The target is a bacterial copper homeostasis protein CutC homolog, or possibly one domain of it. The site considered here comprises helical surface, a little strand and the adjoining loops.

Target sequence: MRSPKRGGLTPSLGVLKSVRQRVTIPVHPIIRPRGGDFCYSDGEFAAILEDVRTVRELGFPGLVTGVLDVDGNVDMPRMEKIMAAAGPLAVTFHRAFDMCANPLYTLNNLAELGIARY

Starting binder, a 118-residue nanobody: QVQLVETGGGLVQPGGSLKLSCAASGSISSFGLTGWYRQAPGKQRELVATMLSSGATYSEDSVKGRFTISRDNAKNTVYLQMNSLKPEDTAVYYCNARNLANRENNYWGQGTQVTVSS

Computed backbone of the complex, before any changes:
Amino acid sequence: MRSPKRGGLTPSLGVLKSVRQRVTIPVHPIIRPRGGDFCYSDGEFAAILEDVRTVRELGFPGLVTGVLDVDGNVDMPRMEKIMAAAGPLAVTFHRAFDMCANPLYTLNNLAELGIARY
Amino acid sequence: QVQLVETGGGLVQPGGSLKLSCAASGSISSFGLTGWYRQAPGKQRELVATMLSSGATYSEDSVKGRFTISRDNAKNTVYLQMNSLKPEDTAVYYCNARNLANRENNYWGQGTQVTVSS
């Protein structure tokens, strides 16, 4: 795996539930279905959306994720779907920013989505 | 500061329709994300549908095809058109708006009751 694995992958449902029961500080789970790049298949992206729903339903205040297109730019249509599905949750764009082909263009796109971290 | 006021709730028969309105007070030149949530008796508040300022929408599977979120920017109003209503749609419906550029601006309305009963 060439990408650093900071933050790991999406925690299991059991881990997410345990954290919500035991932890009083704000926790923003990572949503990342696999290692490697951030250009996901339709099935992998469907899993991301289901995990966003789960994290929201469990009552977490936010989440960390990131999706790129085949050109290495932020996948704006998919990120918009994540933002809409996250509802009131804070969304942080993690390590996918470091993998972006055009960081300045990416900063502009993330700002338009209102993503606070990148 | 933004205040949100929901109207349009009421009692309706199964199969009927309602249109909810959420009027925003104060000046918001752009909501980043707006949406509708509901809370049935004894259940947690759940997302129903959301819309980004871009026009991208998300709806939960349980309401997809029956409920449509829309917005009139000139009136600072968000709508939820609810068709083919079922008893399980009975809930208090809440409007939410957030300014994605400032994570502290997450506003909720007081709710409007929707009751679907014969």

All structures and binding outcomes below are computed, not measured. Numbering runs sequentially along each chain and follows no antibody scheme. Each variant edits the baseline, the best binder so far, which is initially the starting nanobody.

The predicted binding outcome for Tyr58→Ser, compared with the baseline, is a loss. The edit removes an aromatic ring from CDR2. Neither this variant nor the starting binder is placed reliably on the target, so contacts offer no explanation.

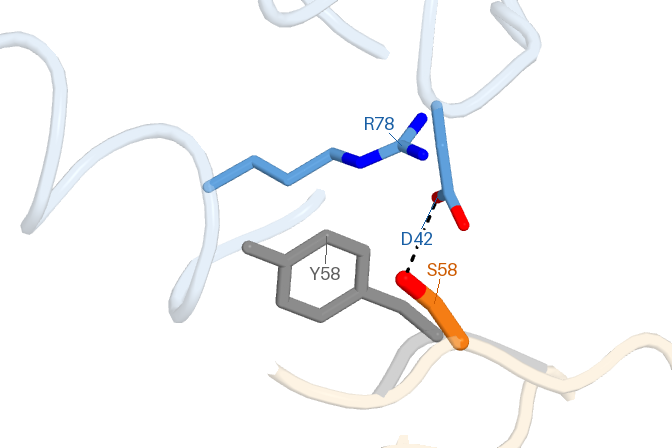
Tyr58→Ser near target Asp42 and Arg78, with the old binder overlaid on the new pose and, as in all close-ups, the old side chain gray, the new orange and target residues blue. In every panel, a dashed line is a polar contact in that particular model; a bond that most other predictions lack is treated as absent in the text.

Ser54→His + Ala56→Asn presumably makes the binder inferior to the baseline. Both CDR2 side chains become larger, and the binding mode remains unresolved.

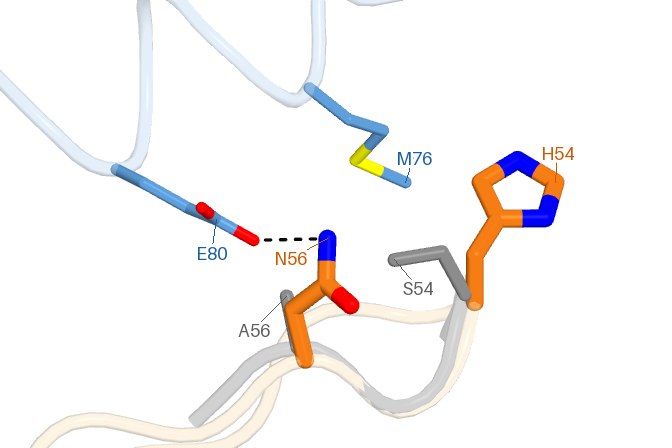
Ser54→His + Ala56→Asn with target Met76 and Glu80, the old binder overlaid on the new pose.

Given Thr50→Ser + Tyr58→Asp, the variant is expected to fall short of the baseline. CDR2 gives up a methyl group and a ring and acquires a negative charge, again without a dependable pose to interpret.

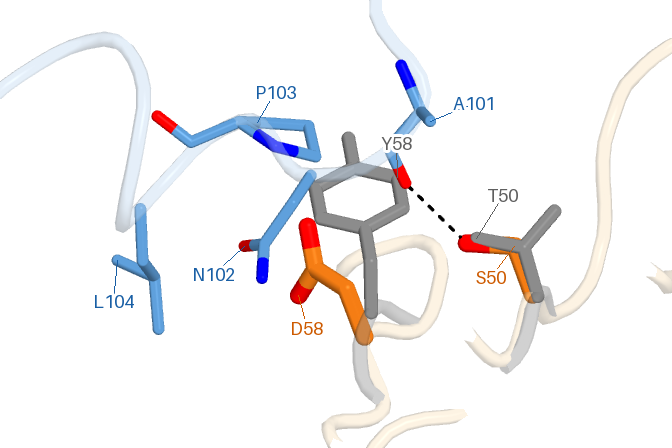
Thr50→Ser + Tyr58→Asp with target Ala101, Asn102, Pro103 and Leu104, the old binder overlaid on the new pose.

For the Arg103→Leu variant, modelled binding strength shrinks. Exchanging this CDR3 charge for a hydrophobic side chain leaves the placement uncertain.

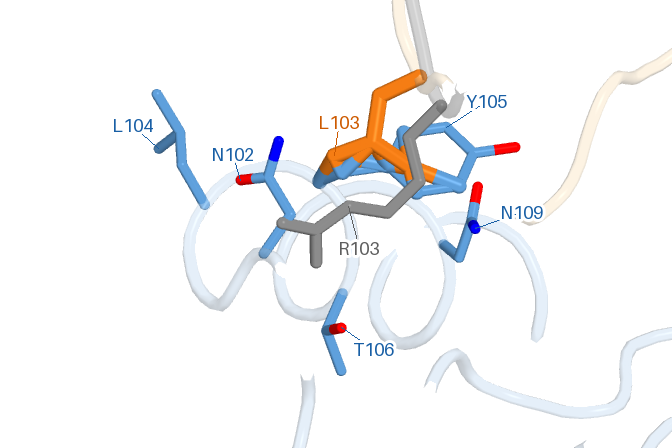
Arg103→Leu with target Asn102, Leu104, Tyr105, Thr106 and Asn109, the old binder overlaid on the new pose.

Ser54→Ala + Thr57→Pro likely yields a poorer binder than the baseline. CDR2 loses two hydroxyls and its backbone becomes more constrained, but no trustworthy interface emerges. The starting sequence remains the baseline.

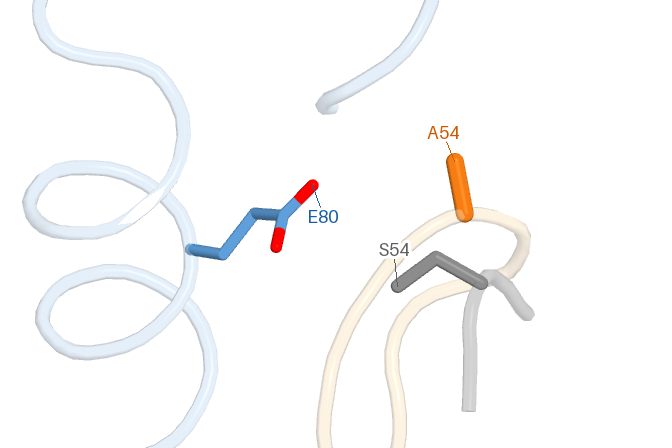
Ser54→Ala with target Glu80.

The predicted outcome for Leu52→Val + Arg103→Pro is a gain, and this variant becomes the baseline. A credible pose now appears, with CDR2 Val52 resting against target Glu80 and Ala84. The shorter side chain may fit this helix more closely, while Pro103, which has no persistent target contact, may stiffen CDR3. Their contributions cannot be separated.

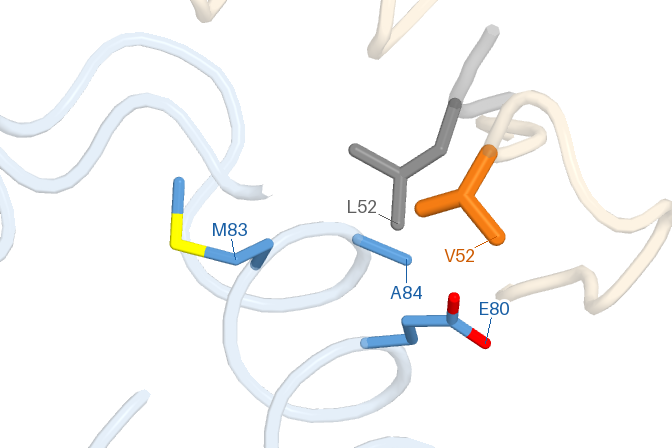
Leu52→Val with target Glu80, Met83 and Ala84.

Thr50→Glu + Leu100→Phe presumably makes the binder far inferior to the baseline. In the baseline, Thr50 lies against target Ala84 and hydrogen-bonds to its backbone. CDR3 Leu100 meets target Met83 and Leu113 and forms a backbone-to-backbone hydrogen bond with Gly114. The variant has no reliable pose, perhaps because a long, charged glutamate cannot replace threonine so near the helix.

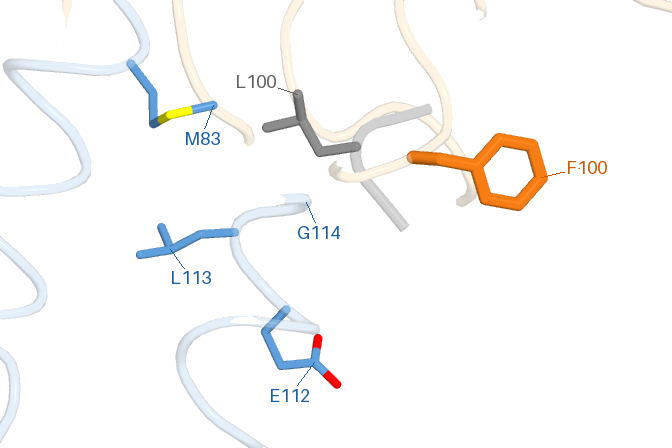
Leu100→Phe, overlaid on the earlier pose, with target Met83, Glu112, Leu113 and Gly114.

Given Tyr58→Arg + Leu100→Asn, the variant is expected to fall far short of the baseline. Binder Tyr58 had covered target Ala84 and Ala85 and hydrogen-bonded to Arg53. An arginine there might repel Arg53, and asparagine is a poor partner for the nonpolar neighbors of Leu100. Either could account for the now uncertain placement.

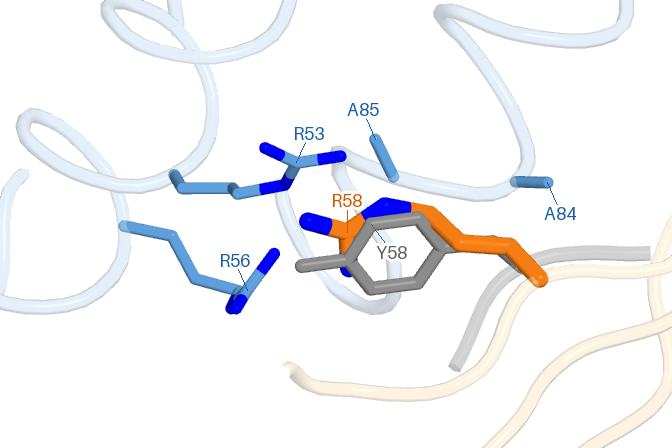
Tyr58→Arg, overlaid on the earlier pose, with target Arg53, Arg56, Ala84 and Ala85.

For the Tyr58→Phe variant, modelled binding strength shrinks sharply. Only the hydroxyl is removed, yet the pose becomes unreliable. The ring alone appears insufficient, plausibly because it cannot hydrogen-bond to target Arg53.

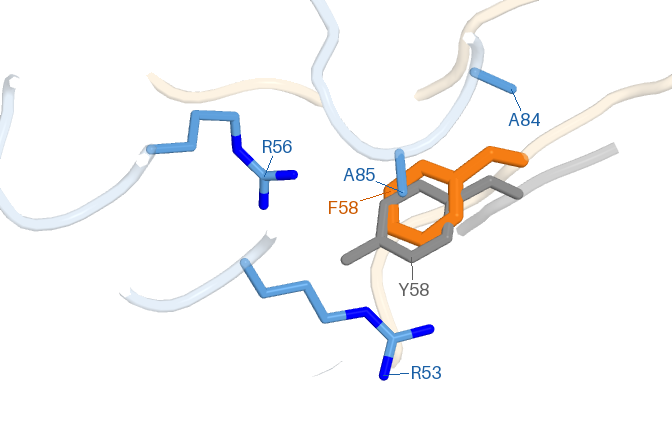
Tyr58→Phe with target Arg53, Arg56, Ala84 and Ala85.

Arg98→Leu + Leu100→Phe is likely on par with the baseline and is not retained. CDR3 Arg98 had hydrogen-bonded to the backbone of target Gly87 and touched Pro88, whereas Leu98 has no lasting contact. Phe100 lies against target Met83, Leu113 and Gly114. Its acceptance here points to Glu50 as the likelier problem in the earlier pairing.

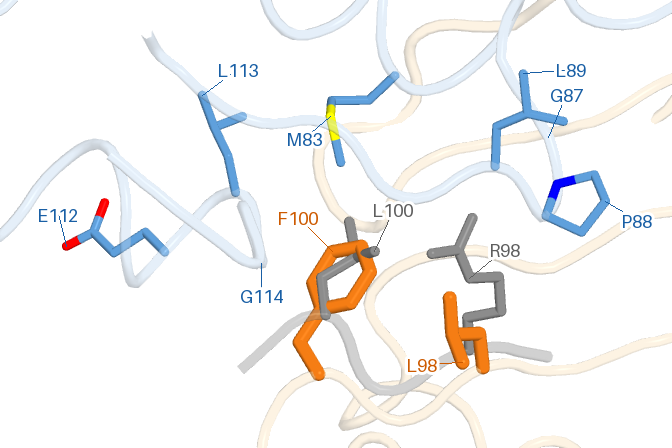
Arg98→Leu + Leu100→Phe with target Met83, Gly87, Pro88, Leu89 and Glu112 through Gly114.

The predicted outcome for Arg98→Ala + Glu104→Ala is essentially no change, and the baseline stands. The Arg98 contacts disappear again, binder Leu100 leaves target Leu113, and neither residue at binder position 104 engages the target consistently. Both long CDR3 side chains seem dispensable in this background.

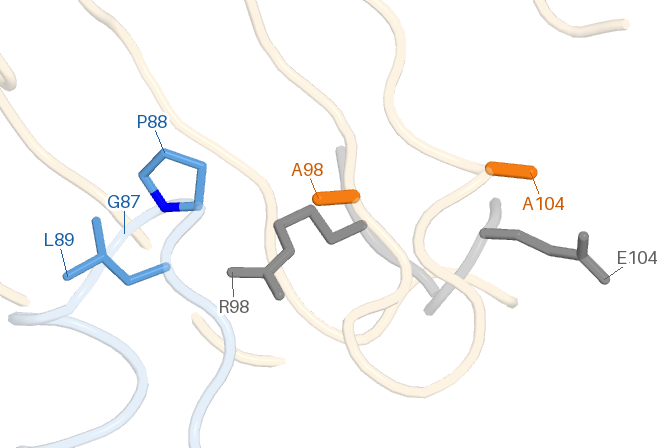
Arg98→Ala + Glu104→Ala with target Gly87, Pro88 and Leu89.

Thr50→Asn + Leu100→Ile presumably leaves the binder far inferior to the baseline. No dependable pose survives. Asparagine can hydrogen-bond but may not reproduce the compact fit of threonine on target Ala84, although the altered branching at binder position 100 could also contribute.

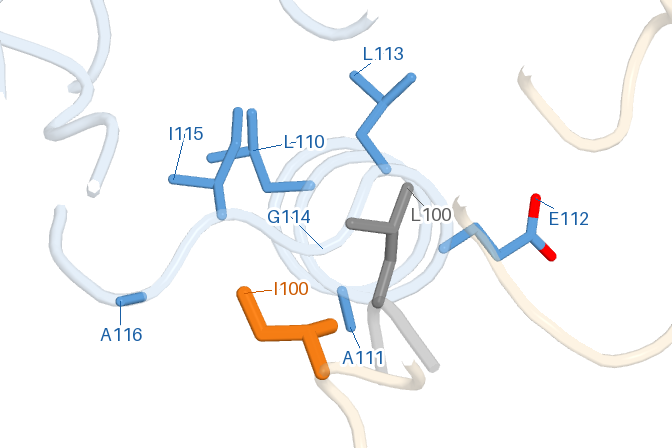
Leu100→Ile with target residues Leu110 through Ala116.

Given Asn99→Arg + Leu100→Ile, the variant is expected to surpass the baseline, which it replaces. Binder position 99 has no stable target contact before or after. Ile100 gives up the leucine's contacts and only grazes target Ala111 and Glu112, while binder Pro103 now meets Gly114, Ile115 and Ala116. A rearrangement of CDR3 may underlie the gain. Tolerance of Ile100 also casts suspicion on Asn50 in the preceding variant.

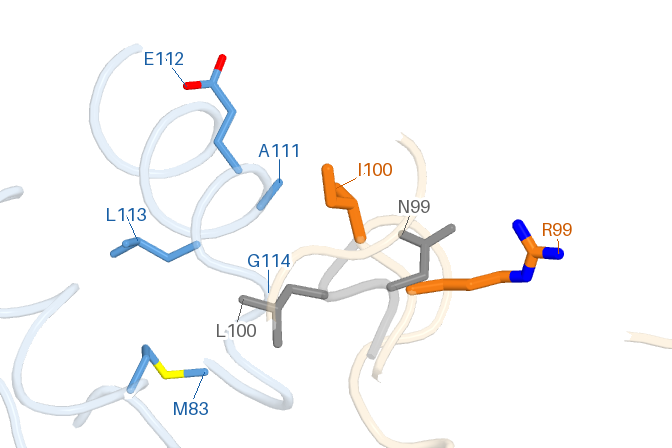
Asn99→Arg + Leu100→Ile with target Met83 and Ala111 through Gly114.

For the Ser54→His + Tyr58→Ile variant, modelled binding strength drops steeply. In the baseline, Ser54 hydrogen-bonds to target Glu80, and Tyr58 covers Ala84 and Ala85, though it no longer bonds to Arg53. Disturbing either CDR2 contact could explain why the pose is no longer credible.

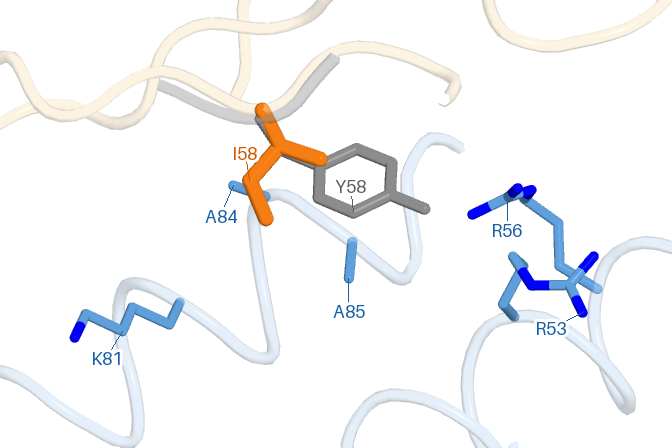
Tyr58→Ile, overlaid on the earlier pose, with target Arg53, Arg56, Lys81, Ala84 and Ala85.

Ala56→Val likely gives a better binder than the baseline and is carried forward. The CDR2 alanine only brushes target Glu80, whereas valine reaches Lys81, probably using its extra methyl groups against the lysine's hydrocarbon stem. The gain comes despite binder Pro103 losing contact with target Ala116.

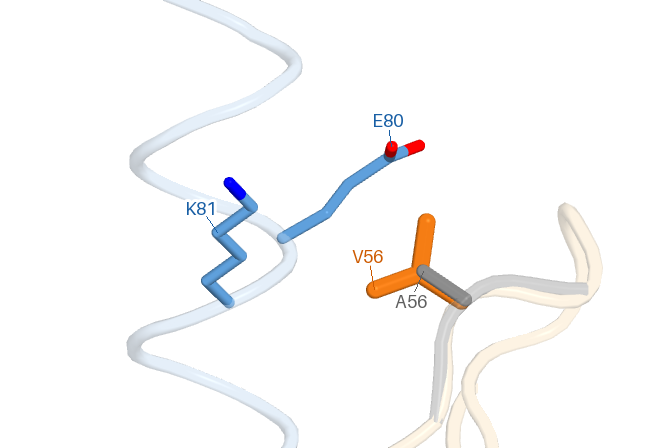
Ala56→Val with target Glu80 and Lys81.

The predicted outcome for Arg98→Leu + Asn106→Gly is a loss. In the baseline, Arg98 hydrogen-bonds to the backbone of target Gly87 and Leu89, and CDR3 Asn106 both rests on Pro88 and bonds to its backbone. Leu98 merely skims this loop, Gly106 makes no lasting contact, and framework Trp108 also leaves Pro88. Earlier tolerance at position 98 suggests that Asn106 matters more, though the background has changed.

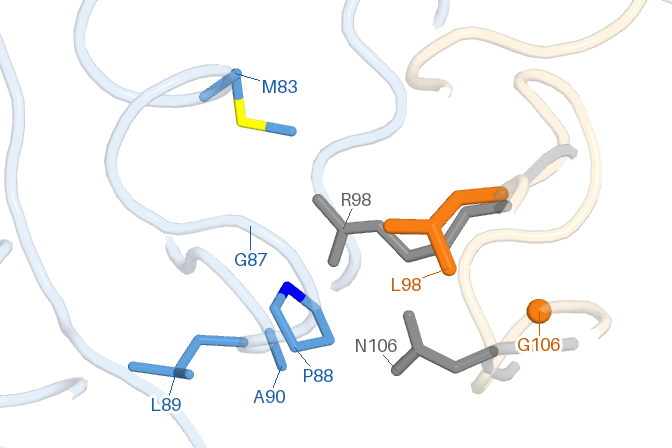
Arg98→Leu + Asn106→Gly with target Met83 and Gly87 through Ala90.

Ile100→Leu presumably leaves the binder on par with the baseline, so isoleucine stays. Both side chains only lightly touch target Ala111, Glu112 and Gly114. This reversion suggests that Arg99 drove the earlier paired gain, by an indirect route that the contacts do not reveal.

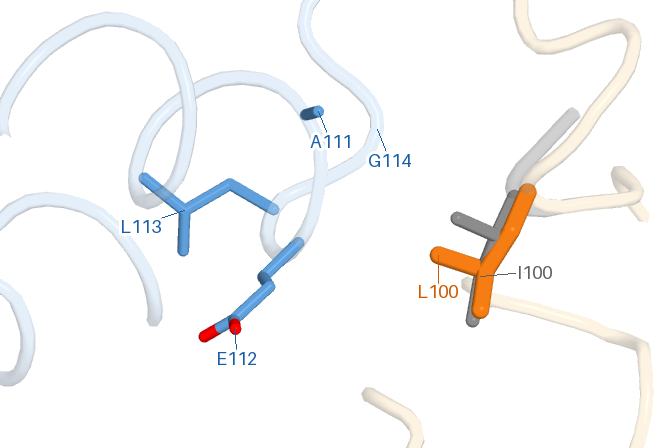
Ile100→Leu with target Ala111 through Gly114.

Given Asn106→Asp, the variant is expected to fall short of the baseline and is not retained. Aspartate lacks the amide donor that can bond to the backbone carbonyl of target Pro88. It keeps only a marginal contact there, and binder Trp108 again loses its own. New contacts from binder Val52 to target Met83, Arg98 to the Pro88 backbone and Pro103 to Ala116 apparently do not compensate.

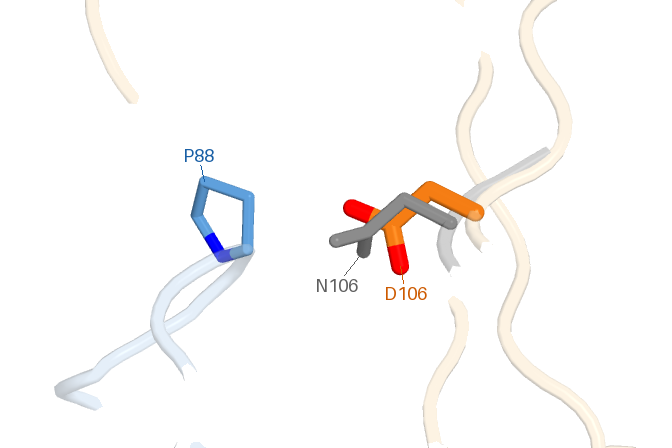
Asn106→Asp with target Pro88.

The best design overall carries Leu52→Val + Ala56→Val + Asn99→Arg + Leu100→Ile + Arg103→Pro. It is predicted to bind far better than the start, with moderate confidence in its interface.

Final sequence: QVQLVETGGGLVQPGGSLKLSCAASGSISSFGLTGWYRQAPGKQRELVATMVSSGVTYSEDSVKGRFTISRDNAKNTVYLQMNSLKPEDTAVYYCNARRIANPENNYWGQGTQVTVSS

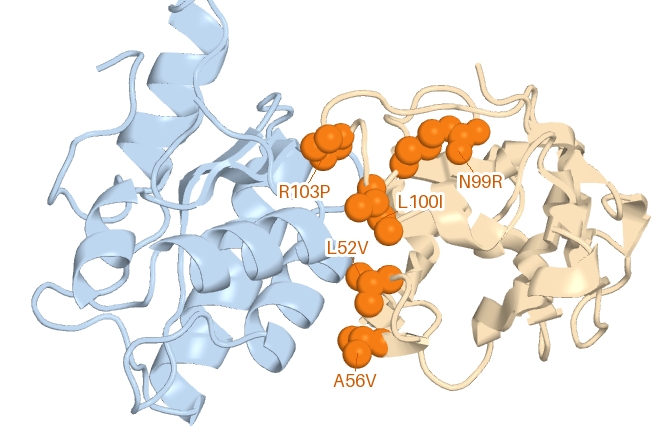
The final complex, with the target pale blue, the binder pale orange and side chains that differ from the start as orange spheres.

The predictions favor a close CDR2 fit along the target helix from Glu80 to Ala85. This uses compact nonpolar valines at binder positions 52 and 56, small hydroxyl residues at Thr50 and Ser54 for hydrogen bonds, and Tyr58 over the two target alanines. Every variant replacing Thr50, Ser54 or Tyr58 is predicted to bind less well, although only Tyr58 is tested alone.

The target's Gly87–Leu89 loop favors neutral or positive hydrogen-bond donors for its backbone, supplied by binder Asn106 and the more replaceable Arg98. Binder Leu33 covers target Gly87, and the aromatic Tyr37 and Trp108 flank Pro88. Nearby, binder Pro103 and Glu104 meet target Gly114 and Ala116. Target Arg56 contacts framework Leu47 and forms a salt bridge with Glu60, which also lies near the like-charged target Glu57. None of these framework positions is varied.

The predictions also favor keeping Arg99 and Pro103, and they accept several hydrophobic residues at binder position 100. They argue against larger polar or charged residues at position 50, removal of the Tyr58 hydroxyl, and a negative charge in place of Asn106.